Designing a nanobody against the transcriptional repressor SdpR: a review of the candidates

The target is the transcriptional repressor SdpR from Planctomycetota, a protein that turns down the expression of genes; the sequence used here may be only one domain of it. Every structure and every outcome below is computed, not measured, so whether any of these designs really binds is unknown.

Target sequence: MAEPSRTPEIECAVFLKALGDPLRLQIVRGLQSGPLSVSDIALSLDQEIGVVSHHLRVLFHAHVVTTQRDGKFIYYSLSEDLLNPRTRKQLLDFGCCKLDIGPMTTH

The site combines helical and loop residues with a strand edge. Its center is greasy, with Ala42, Leu43, Leu45 and Ile49, and Phe73 lies to one side. Around this run acidic residues (Asp40, Asp46, Glu48 and Asp70) and basic ones (Arg29 and Lys72). A binder therefore has to fill a hydrophobic surface while matching charges at its rim.

The binder is a nanobody, numbered sequentially along the chain shown rather than by an antibody scheme.

Starting design: QVQLQESGGGLVQAGGSLRLSCAASGTTISDKAMGWYRQAPGKQREWVAGIFSNGNTEYADFVKGRFTISRDNAKNTVFLQMNSLKPEDTAVYYCNRPGGGLLSSGYPWGKGTQVTVSS

Here is the predicted structure of the unmutated complex.
């Protein structure tokens, strides 16, 4: 008998675990403005690149963020699979739950 | 209003050195993370070096060992010492604190300072 696919509760728990850190929430909110490199996030949050890189790996493995190379740098974005463009990247849909991470800053 | 003024650029032979300055007005930068960026024609602006509020520094791999970022809090100024310059370093250099919307607003970009390295 084949194992069933991951349940929505298991997937939701993975996302909630990845977001259960103040710095990772700050990173996610920063990415509402568009793609950012590790160095941009680090300078914006006044956090060392190694610390930010660690948190981005946690978010990446949980599929909260995606990457794209642009020249010498890797840029991170919020995963399109979790977003509806009409909410300006404010609502993350995890299947069994949705998280309102607040309005995108316009500064 | 916050203004950033970059200076110290110029024309230099490969292997030479330049020291760039970034003077801030309308804000105090001694307690903030600040970065140097550069932009060559037709390319995206790219991060070069950063100095954090605690004084720690970090560098892009392509400048590591050649460039040094520092600041003088009494002068409200950030510096970039550039040694062993290569033609690939030719660009307009800018200082800034990028906005991310969370802890701080970004600053308006200055005019930058041109660095040209001849072979």
């Amino acid at each position: 008998m084949a194992e069933p696919s991951r349940t929505p509760e298991i997937e939701c728990a993975v996302f909630l675990k990845a977001l259960g850190d103040p710095l990772r929430l700050q990173i996610v909110r920063g990415l509402q403005s568009g793609p950012l490199s590790v160095s941009d996030i680090a300078l914006s949050l006044d956090q060392e690149i190694g610390v930010v890189s660690h948190h981005l790996r946690v978010l990446f493995h949980a599929h909260v963020v995606t990457t794209q190379r642009d020249g010498k740098f890797i840029y991170y974005s919020l995963s399109e699979d979790l977003l509806n463009p009409r909410t300006r990247k404010q609502l993350l849909d995890f299947g069994c739950c949705k998280l309102d991470i607040g309005p995108m800053t316009t500064h | 209003q916050v203004q950033l003024q970059e200076s110290g650029g110029g024309l230099v032979q490969a292997g030479g050195s330049l020291r760039l300055s970034c003077a801030a007005s309308g804000t105090t930068i001694s307690d903030k993370a600040m970065g140097w960026y550069r932009q060559a024609p037709g390319k995206q602006r790219e991060w070069v070096a950063g100095i954090f509020s605690n004084g720690n520094t970090e560098y892009a791999d392509f400048v590591k060992g050649r460039f040094t970022i520092s600041r003088d809090n009494a002068k409200n100024t950030v510096f970039l010492q550039m040694n062993s310059l290569k033609p690939e370093d030719t660009a307009v250099y800018y200082c800034n604190r990028p906005g991310g919307g969370l802890l701080s607003s970004g600053y308006p970009w200055g005019k930058g300072t041109q660095v040209t390295v001849s072979s």

In the starting design, binder Phe52 in CDR2 packs on target Ala42, Leu43, Asp46 and Gln47, while binder Ser53 hydrogen-bonds to target Asp46. Binder Ala33 in CDR1 and binder Pro98 in CDR3 both pack on target Leu43. Framework residues contribute too: binder Glu46 forms a salt bridge with target Lys72, and binder Trp47 packs on target Ser39, Ile49 and Phe73. This is the first best design so far, and each candidate is built on whichever design holds that place.

1. The first candidate carries the mutation F52S, in CDR2. It ranks far lower than the starting design, which stays the best design so far. Phe52 of the binder packs on Ala42, Leu43, Asp46 and Gln47 of the target; with Ser52, the prediction no longer settles on a reliable placement. A likely reason is that serine is too small and polar to cover the greasy surface that the phenylalanine ring fills.

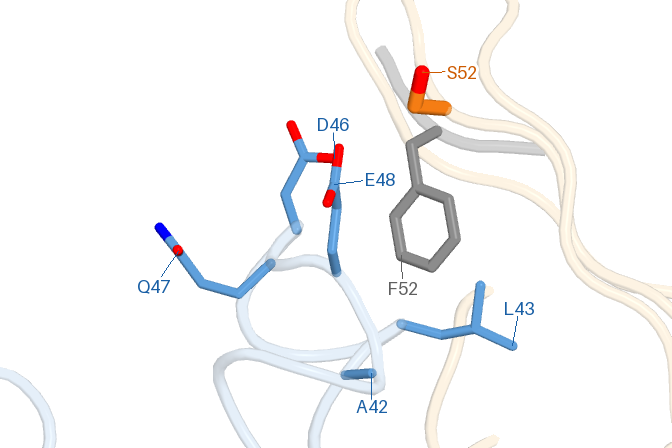
F52S, with the variant laid onto the earlier design's pose: the old side chain is gray, the new one orange, and target residues Ala42, Leu43, Asp46, Gln47 and Glu48 are blue. Only one of the repeated predictions is pictured each time, with dashes for its possible hydrogen bonds; the text counts only contacts that most of the models share.

2. The next candidate carries E58W, also in CDR2. Predicted binding is far weaker, and the mutation is not kept. Glu58 of the binder packs on target Ile49 and its side chain hydrogen-bonds to that residue's backbone. The model with Trp58 offers no trustworthy pose. Tryptophan is much bulkier than glutamate and has no negative charge, so it probably cannot stand in for this compact polar contact.

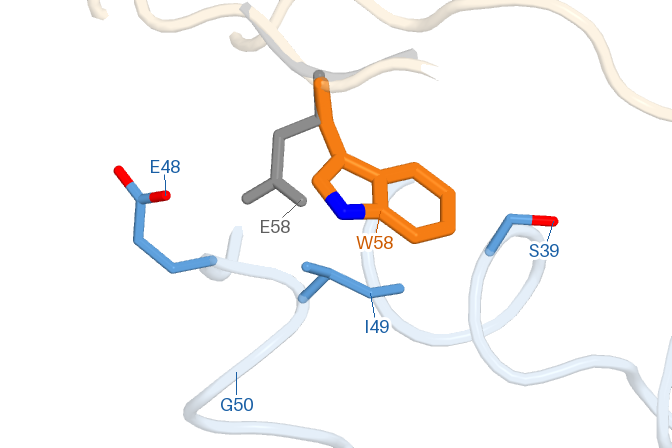
E58W, shown with target residues Ser39, Glu48, Ile49 and Gly50.

3. This candidate carries G100L, in CDR3. It ranks higher than the starting design and becomes the best design so far. Gly100 of the binder makes only marginal contact with target Gly30, Ser33 and Thr105, whereas Leu100 packs on target Gly30, Ile41 and Leu45. Elsewhere, binder Phe52 now also packs on target Glu48, and the side chain of binder Arg97 hydrogen-bonds to the backbone of target Ser44. The gain plausibly comes from placing a greasy side chain against greasy neighbors where there was none.

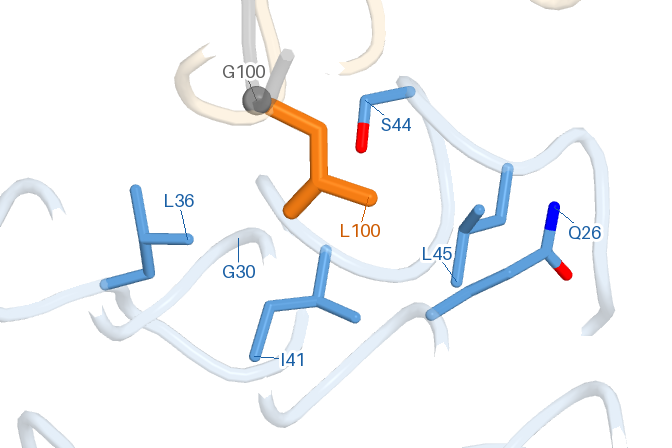
G100L, shown with target residues Gln26, Gly30, Leu36, Ile41, Ser44 and Leu45.

4. Two mutations come together here: A33I+N56H, in CDR1 and CDR2. The pair is predicted to be very harmful, and the design with Leu100 remains the best so far. There, binder Ala33 packs on target Leu43 and Asp46, and binder Asn56 hydrogen-bonds to target Glu48. With both changed, no dependable pose emerges. Isoleucine may be too large for the space alanine occupies, but the candidate cannot say which mutation does the damage.

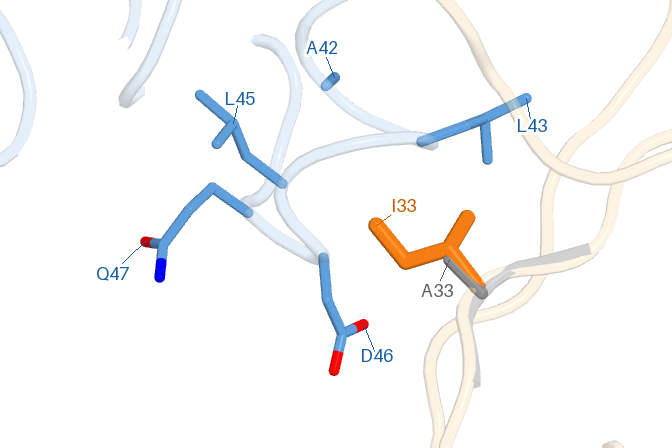
A33I from the pair A33I+N56H, laid onto the earlier design's pose, with target residues Ala42, Leu43, Leu45, Asp46 and Gln47.

5. The next pair, R97V+L100K, sits in CDR3. This candidate ranks far lower than the best design so far and is dropped. Val97 has no lasting contact with the target, so the hydrogen bond from the Arg97 side chain to the backbone of target Ser44 disappears. Lys100 only grazes target Thr106 and His107, in place of Leu100's packing on Gly30, Ile41 and Leu45. The binder also shifts, and binder Phe52 and Asn56 lose their contacts with target Glu48. A charged lysine probably suits this greasy spot poorly, though the two effects cannot be separated.

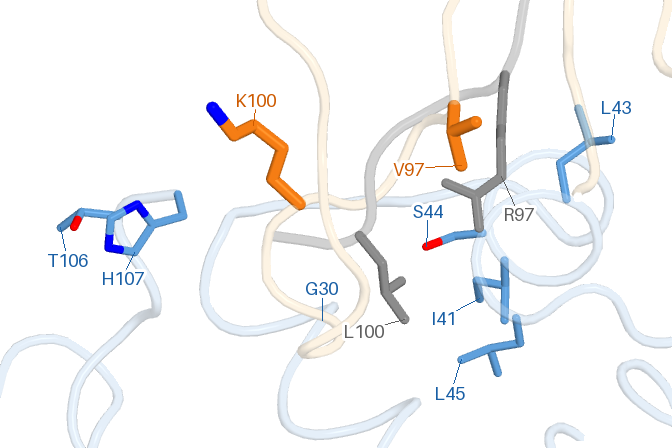
R97V+L100K, shown with target residues Gly30, Ile41, Leu43, Ser44, Leu45, Thr106 and His107.

6. This candidate carries A33F alone, in CDR1. It is expected to be a much weaker binder, so Ala33 stays. The alanine packs on target Leu43 and Asp46; with Phe33, the model fails to give a pose that can be relied on. Size is the likely obstacle, since a phenylalanine ring needs far more room than alanine's single methyl group.

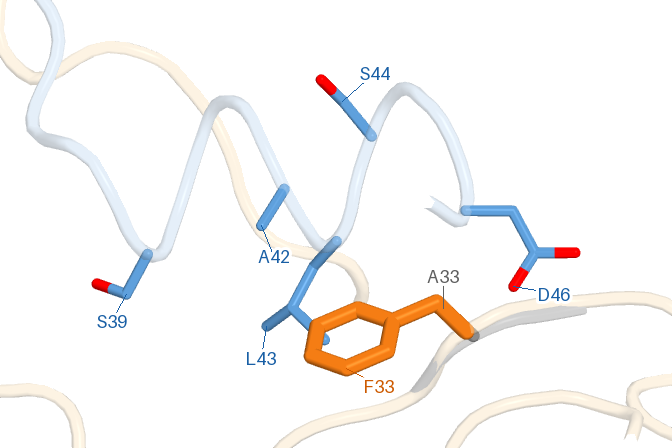
A33F, laid onto the earlier design's pose, with target residues Ser39, Ala42, Leu43, Ser44 and Asp46.

7. F52R+L100N changes CDR2 and CDR3 at once. Predicted binding is much weaker than for the best design so far, which is unchanged. In that design, binder Phe52 packs on target Ala42, Leu43, Asp46, Gln47 and Glu48, and binder Leu100 packs on target Gly30, Ile41 and Leu45. The double mutant has no well-defined placement. Both replacements swap a hydrophobic side chain for a polar or charged one, which probably costs greasy contact, but their shares remain unknown.

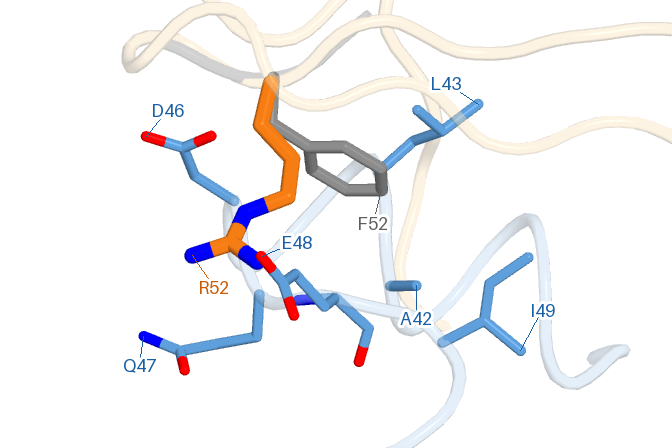
F52R from the pair F52R+L100N, laid onto the earlier design's pose, with target residues Ala42, Leu43, Asp46, Gln47, Glu48 and Ile49.

8. L102N+L103Y alters two neighbors in CDR3. The pair is predicted to strengthen binding, and this candidate becomes the best design so far. Leu102 of the binder packs on target Met104; Asn102 instead packs on target Ser33 and hydrogen-bonds to it through its own backbone. Tyr103 keeps the packing of Leu103 on target Gln26 and Arg29. Binder Leu100 also gains packing on target Ser44 and a backbone hydrogen bond to it, while binder Gln44 loses its hydrogen bond to target Asp70. More polar side chains may suit this polar edge better, but the gain belongs to the pair.

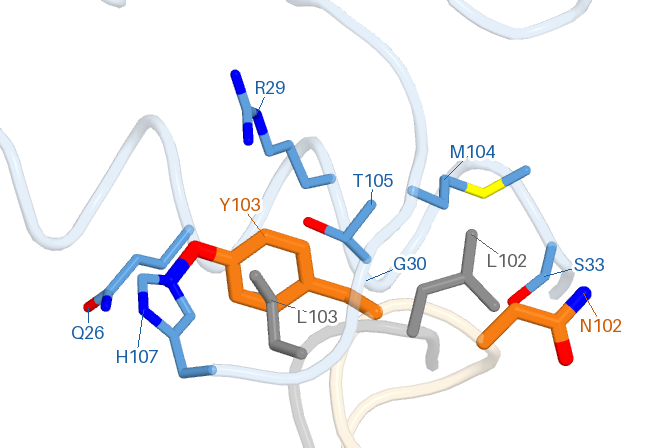
L102N+L103Y, shown with target residues Gln26, Arg29, Gly30, Ser33, Met104, Thr105 and His107.

9. The next candidate combines G50Q in CDR2 with Y103K in CDR3. It ranks far lower, and neither mutation is carried forward. The binder takes up a different pose. Gln50 packs on target Pro35, where Gly50 only brushes target Leu43, and Lys103 scarcely meets target Ser44 instead of packing on Gln26 and Arg29 as Tyr103 does. Lysine's positive charge would be a poor match for Arg29, which may contribute; the role of Gln50 is not isolated.

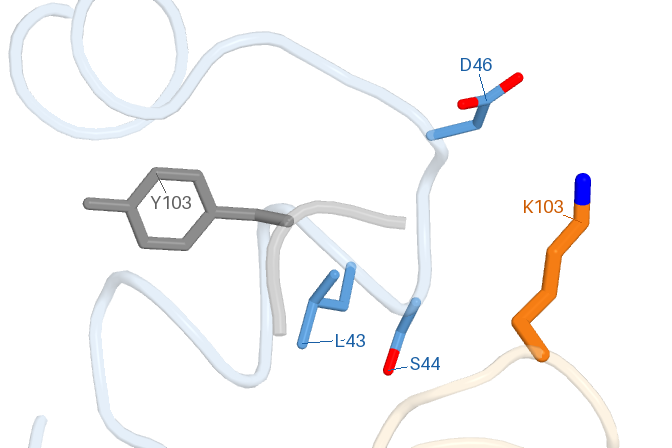
Y103K from the pair G50Q+Y103K, with the old binder laid onto the new pose and target residues Leu43, Ser44 and Asp46.

10. F52W+G101A again pairs CDR2 with CDR3. The candidate is expected to be a weaker binder than the best design so far, which stands. Trp52 keeps packing on target Ala42, Leu43, Asp46 and Gln47, adds Ile49, and hydrogen-bonds to the backbone of Ala42 and Gln47. Ala101 packs on target Gly30, Ser33 and Met104. In exchange, binder Glu58 loses its hydrogen bond to the backbone of target Ile49, and binder Leu100 loses its packing on target Ile41. The added bulk may disturb these neighbors, but which mutation matters is unclear.

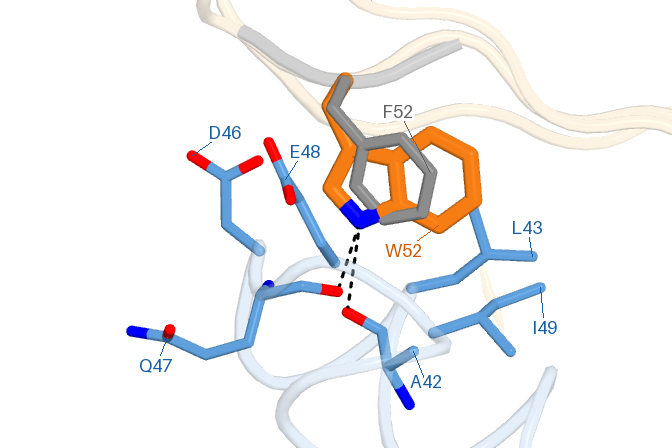
F52W from the pair F52W+G101A, shown with target residues Ala42, Leu43, Asp46, Gln47, Glu48 and Ile49.

11. This candidate carries P98L, in CDR3. It ranks far lower, and Pro98 is retained. Leu98 still packs on target Asp40 and keeps its backbone hydrogen bond to target Ser44, but the packing on target Leu43 is gone. The binder shifts as well: binder Tyr37 loses its hydrogen bond to target Asp40, and binder Asn56 loses the one to target Glu48. Leucine is as greasy as the site could ask for, so its larger size is the likelier problem.

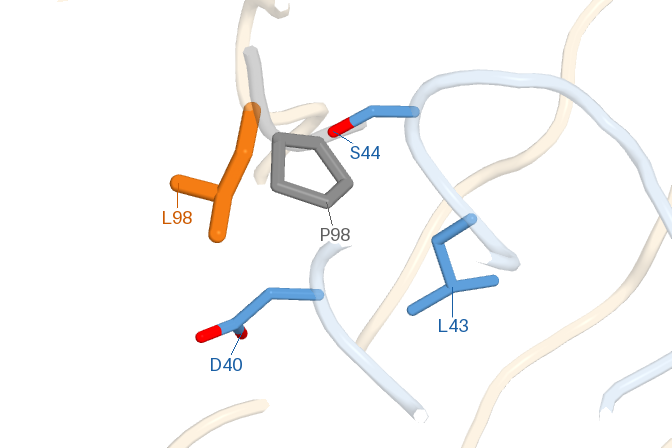
P98L, shown with target residues Asp40, Leu43 and Ser44.

12. Here G101A, in CDR3, stands alone. Predicted binding is weaker, and Gly101 stays in the best design so far. Ala101 packs on target Gly30, where glycine makes only faint contact, and binder Asn102 gains packing on target Arg29 and a side-chain hydrogen bond to its backbone. Against this, binder Leu100 loses its packing on target Ile41 and its backbone hydrogen bond to target Ser44. Even one extra methyl group may be enough to unsettle Leu100. The mutation is thus predicted to be harmful without any change at position 52.

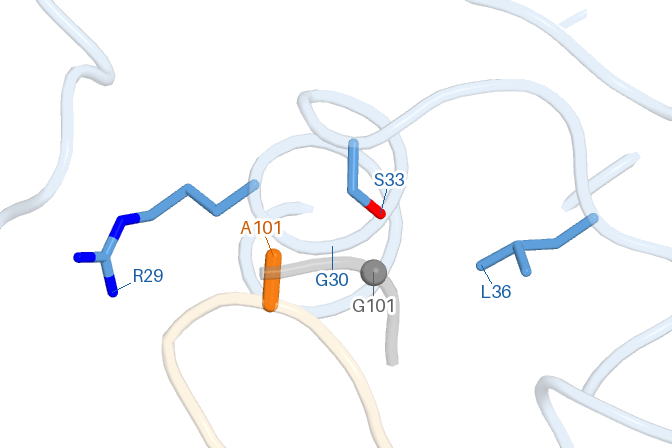
G101A, shown with target residues Arg29, Gly30, Ser33 and Leu36.

13. The next candidate carries N56K, in CDR2. It ranks about level with the best design so far and is predicted to be harmless, but it does not replace that design. Asn56 of the binder packs on target Glu48 and hydrogen-bonds to it; Lys56 keeps the packing and forms a salt bridge instead. Opposite charges suit each other here, yet one good polar contact seems simply to replace another.

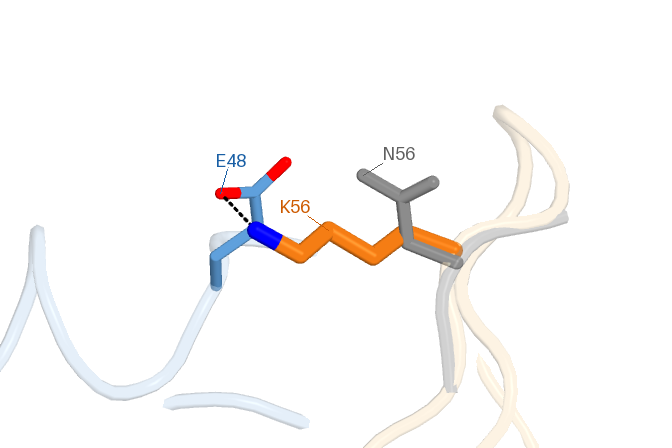
N56K, shown with target residue Glu48.

14. P98F+L100H changes two CDR3 positions. The pair is predicted to weaken binding greatly, and both original residues are kept. Pro98 of the binder packs on target Asp40 and Leu43, while Leu100 packs on Gln26, Gly30, Leu36, Ile41, Ser44 and Leu45; each also makes a backbone hydrogen bond to target Ser44. The variant yields no pose worth reading in detail. Phenylalanine is larger than proline and histidine is more polar than leucine, so either could hurt, and the pair does not tell them apart.

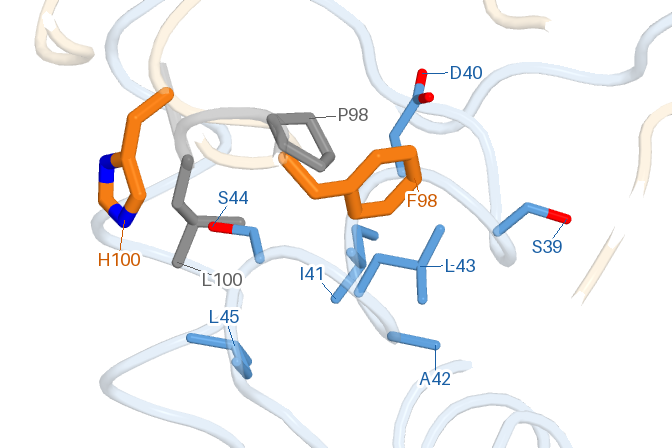
P98F+L100H, shown with target residues Ser39, Asp40, Ile41, Ala42, Leu43, Ser44 and Leu45.

15. This candidate carries S104R, in CDR3. It ranks about the same as the best design so far, which is not replaced. Ser104 hardly meets target Ser44, whereas the Arg104 side chain hydrogen-bonds to that residue's backbone. Binder Gln44 regains a hydrogen bond to target Asp70, but binder Arg97 and Leu100 lose theirs to target Ser44. The new polar contacts probably just offset the lost ones.

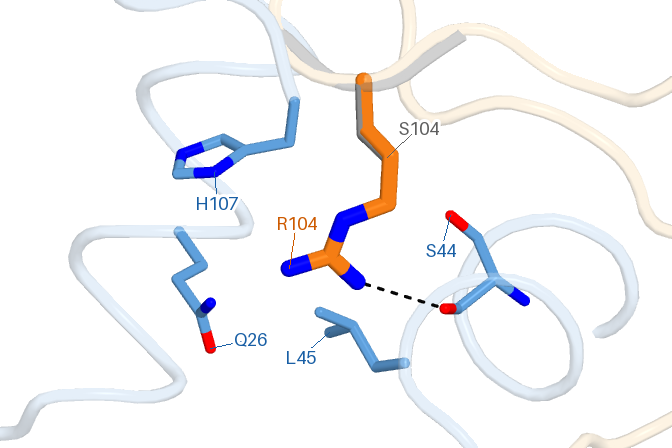
S104R, shown with target residues Gln26, Ser44, Leu45 and His107.

16. The next candidate carries N102H, in CDR3. It ranks lower, so Asn102 stays. Asn102 packs on target Ser33 and makes a backbone hydrogen bond to it; His102 turns to target Arg29 instead, with packing and a hydrogen bond. Binder Arg97 loses its hydrogen bond to target Ser44, and binder Leu100 its packing on target Ile41. Histidine's larger ring may fit less well beside Ser33.

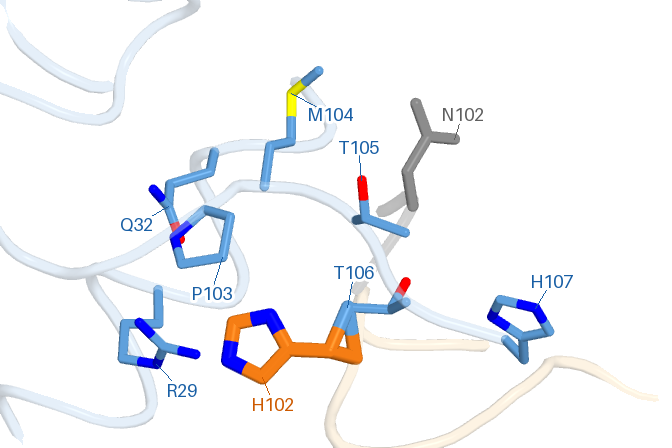
N102H, with the old binder laid onto the new pose and target residues Arg29, Gln32, Pro103, Met104, Thr105, Thr106 and His107.

17. This candidate carries P98H, in CDR3. It is expected to be a far weaker binder, and Pro98 remains. His98 packs on target Leu36 and Asp40 and keeps the backbone hydrogen bond to target Ser44, but it gives up target Leu43. Binder Phe52 and Asn56 lose packing on target Glu48, and binder Glu58 loses its hydrogen bond to the backbone of target Ile49. Histidine is bulkier and more polar than proline, which may explain the poor fit against Leu43.

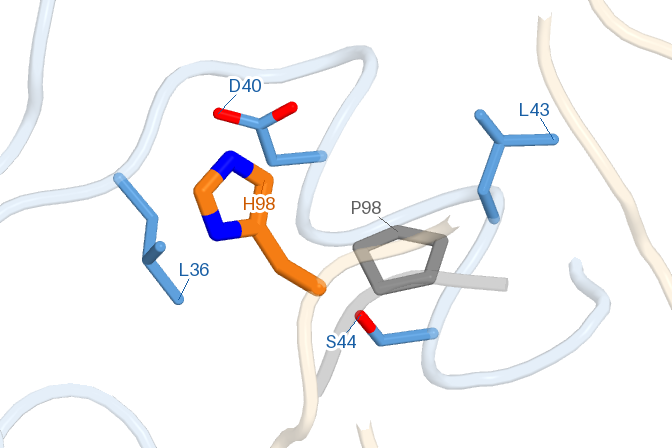
P98H, shown with target residues Leu36, Asp40, Leu43 and Ser44.

The overall best is the candidate from paragraph 8, which carries G100L+L102N+L103Y relative to the starting design. It ranks far higher than that design, although its predicted interface is only moderately confident.

Final design: QVQLQESGGGLVQAGGSLRLSCAASGTTISDKAMGWYRQAPGKQREWVAGIFSNGNTEYADFVKGRFTISRDNAKNTVFLQMNSLKPEDTAVYYCNRPGLGNYSSGYPWGKGTQVTVSS

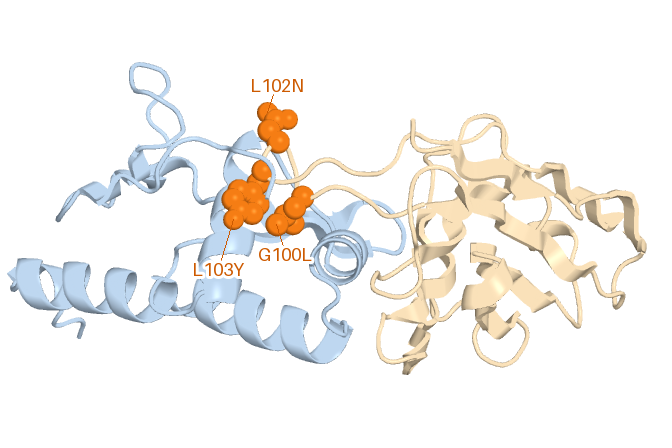
The whole final complex, with the target in pale blue, the binder in pale orange, and the side chains that differ from the starting design as orange spheres.

What this target wants, as far as the predictions go, is a greasy core with well-matched polar contacts around it. At position 52 of the binder they favor phenylalanine over target Ala42 and Leu43. Serine fails there alone; arginine and tryptophan were tried only beside other mutations, so their own effects stay open. At position 100 they favor leucine, which clearly improves on glycine against target Ile41 and Leu45. Lysine, asparagine and histidine all appear in failed pairs, which hints at, but does not prove, a need for a greasy side chain.

Other positions seem to need small or compact residues. The predictions favor alanine at 33, where phenylalanine fails alone and isoleucine fails in a pair. They favor proline at 98, where leucine and histidine each fail alone, and glycine at 101, where even alanine costs something.

Around the rim, they favor glutamate at 58, next to target Ile49, over tryptophan. Position 56 faces target Glu48 and accepts asparagine or lysine equally well; histidine there is unresolved. Asn102 and Tyr103 help as a pair beside target Ser33, Gln26 and Arg29. Histidine at 102 is worse, while lysine at 103 is doubtful, having been tried only with a second mutation. Position 104 tolerates serine or arginine. Binder Arg97 reaches target Ser44, but its value has not been isolated. The framework contacts of Tyr37, Glu46, Trp47 and Phe62 were never varied, so keeping them is the cautious choice. Above all, the predictions advise against adding bulk at 33, 98 or 101 and against giving up the greasy contacts of Phe52 and Leu100.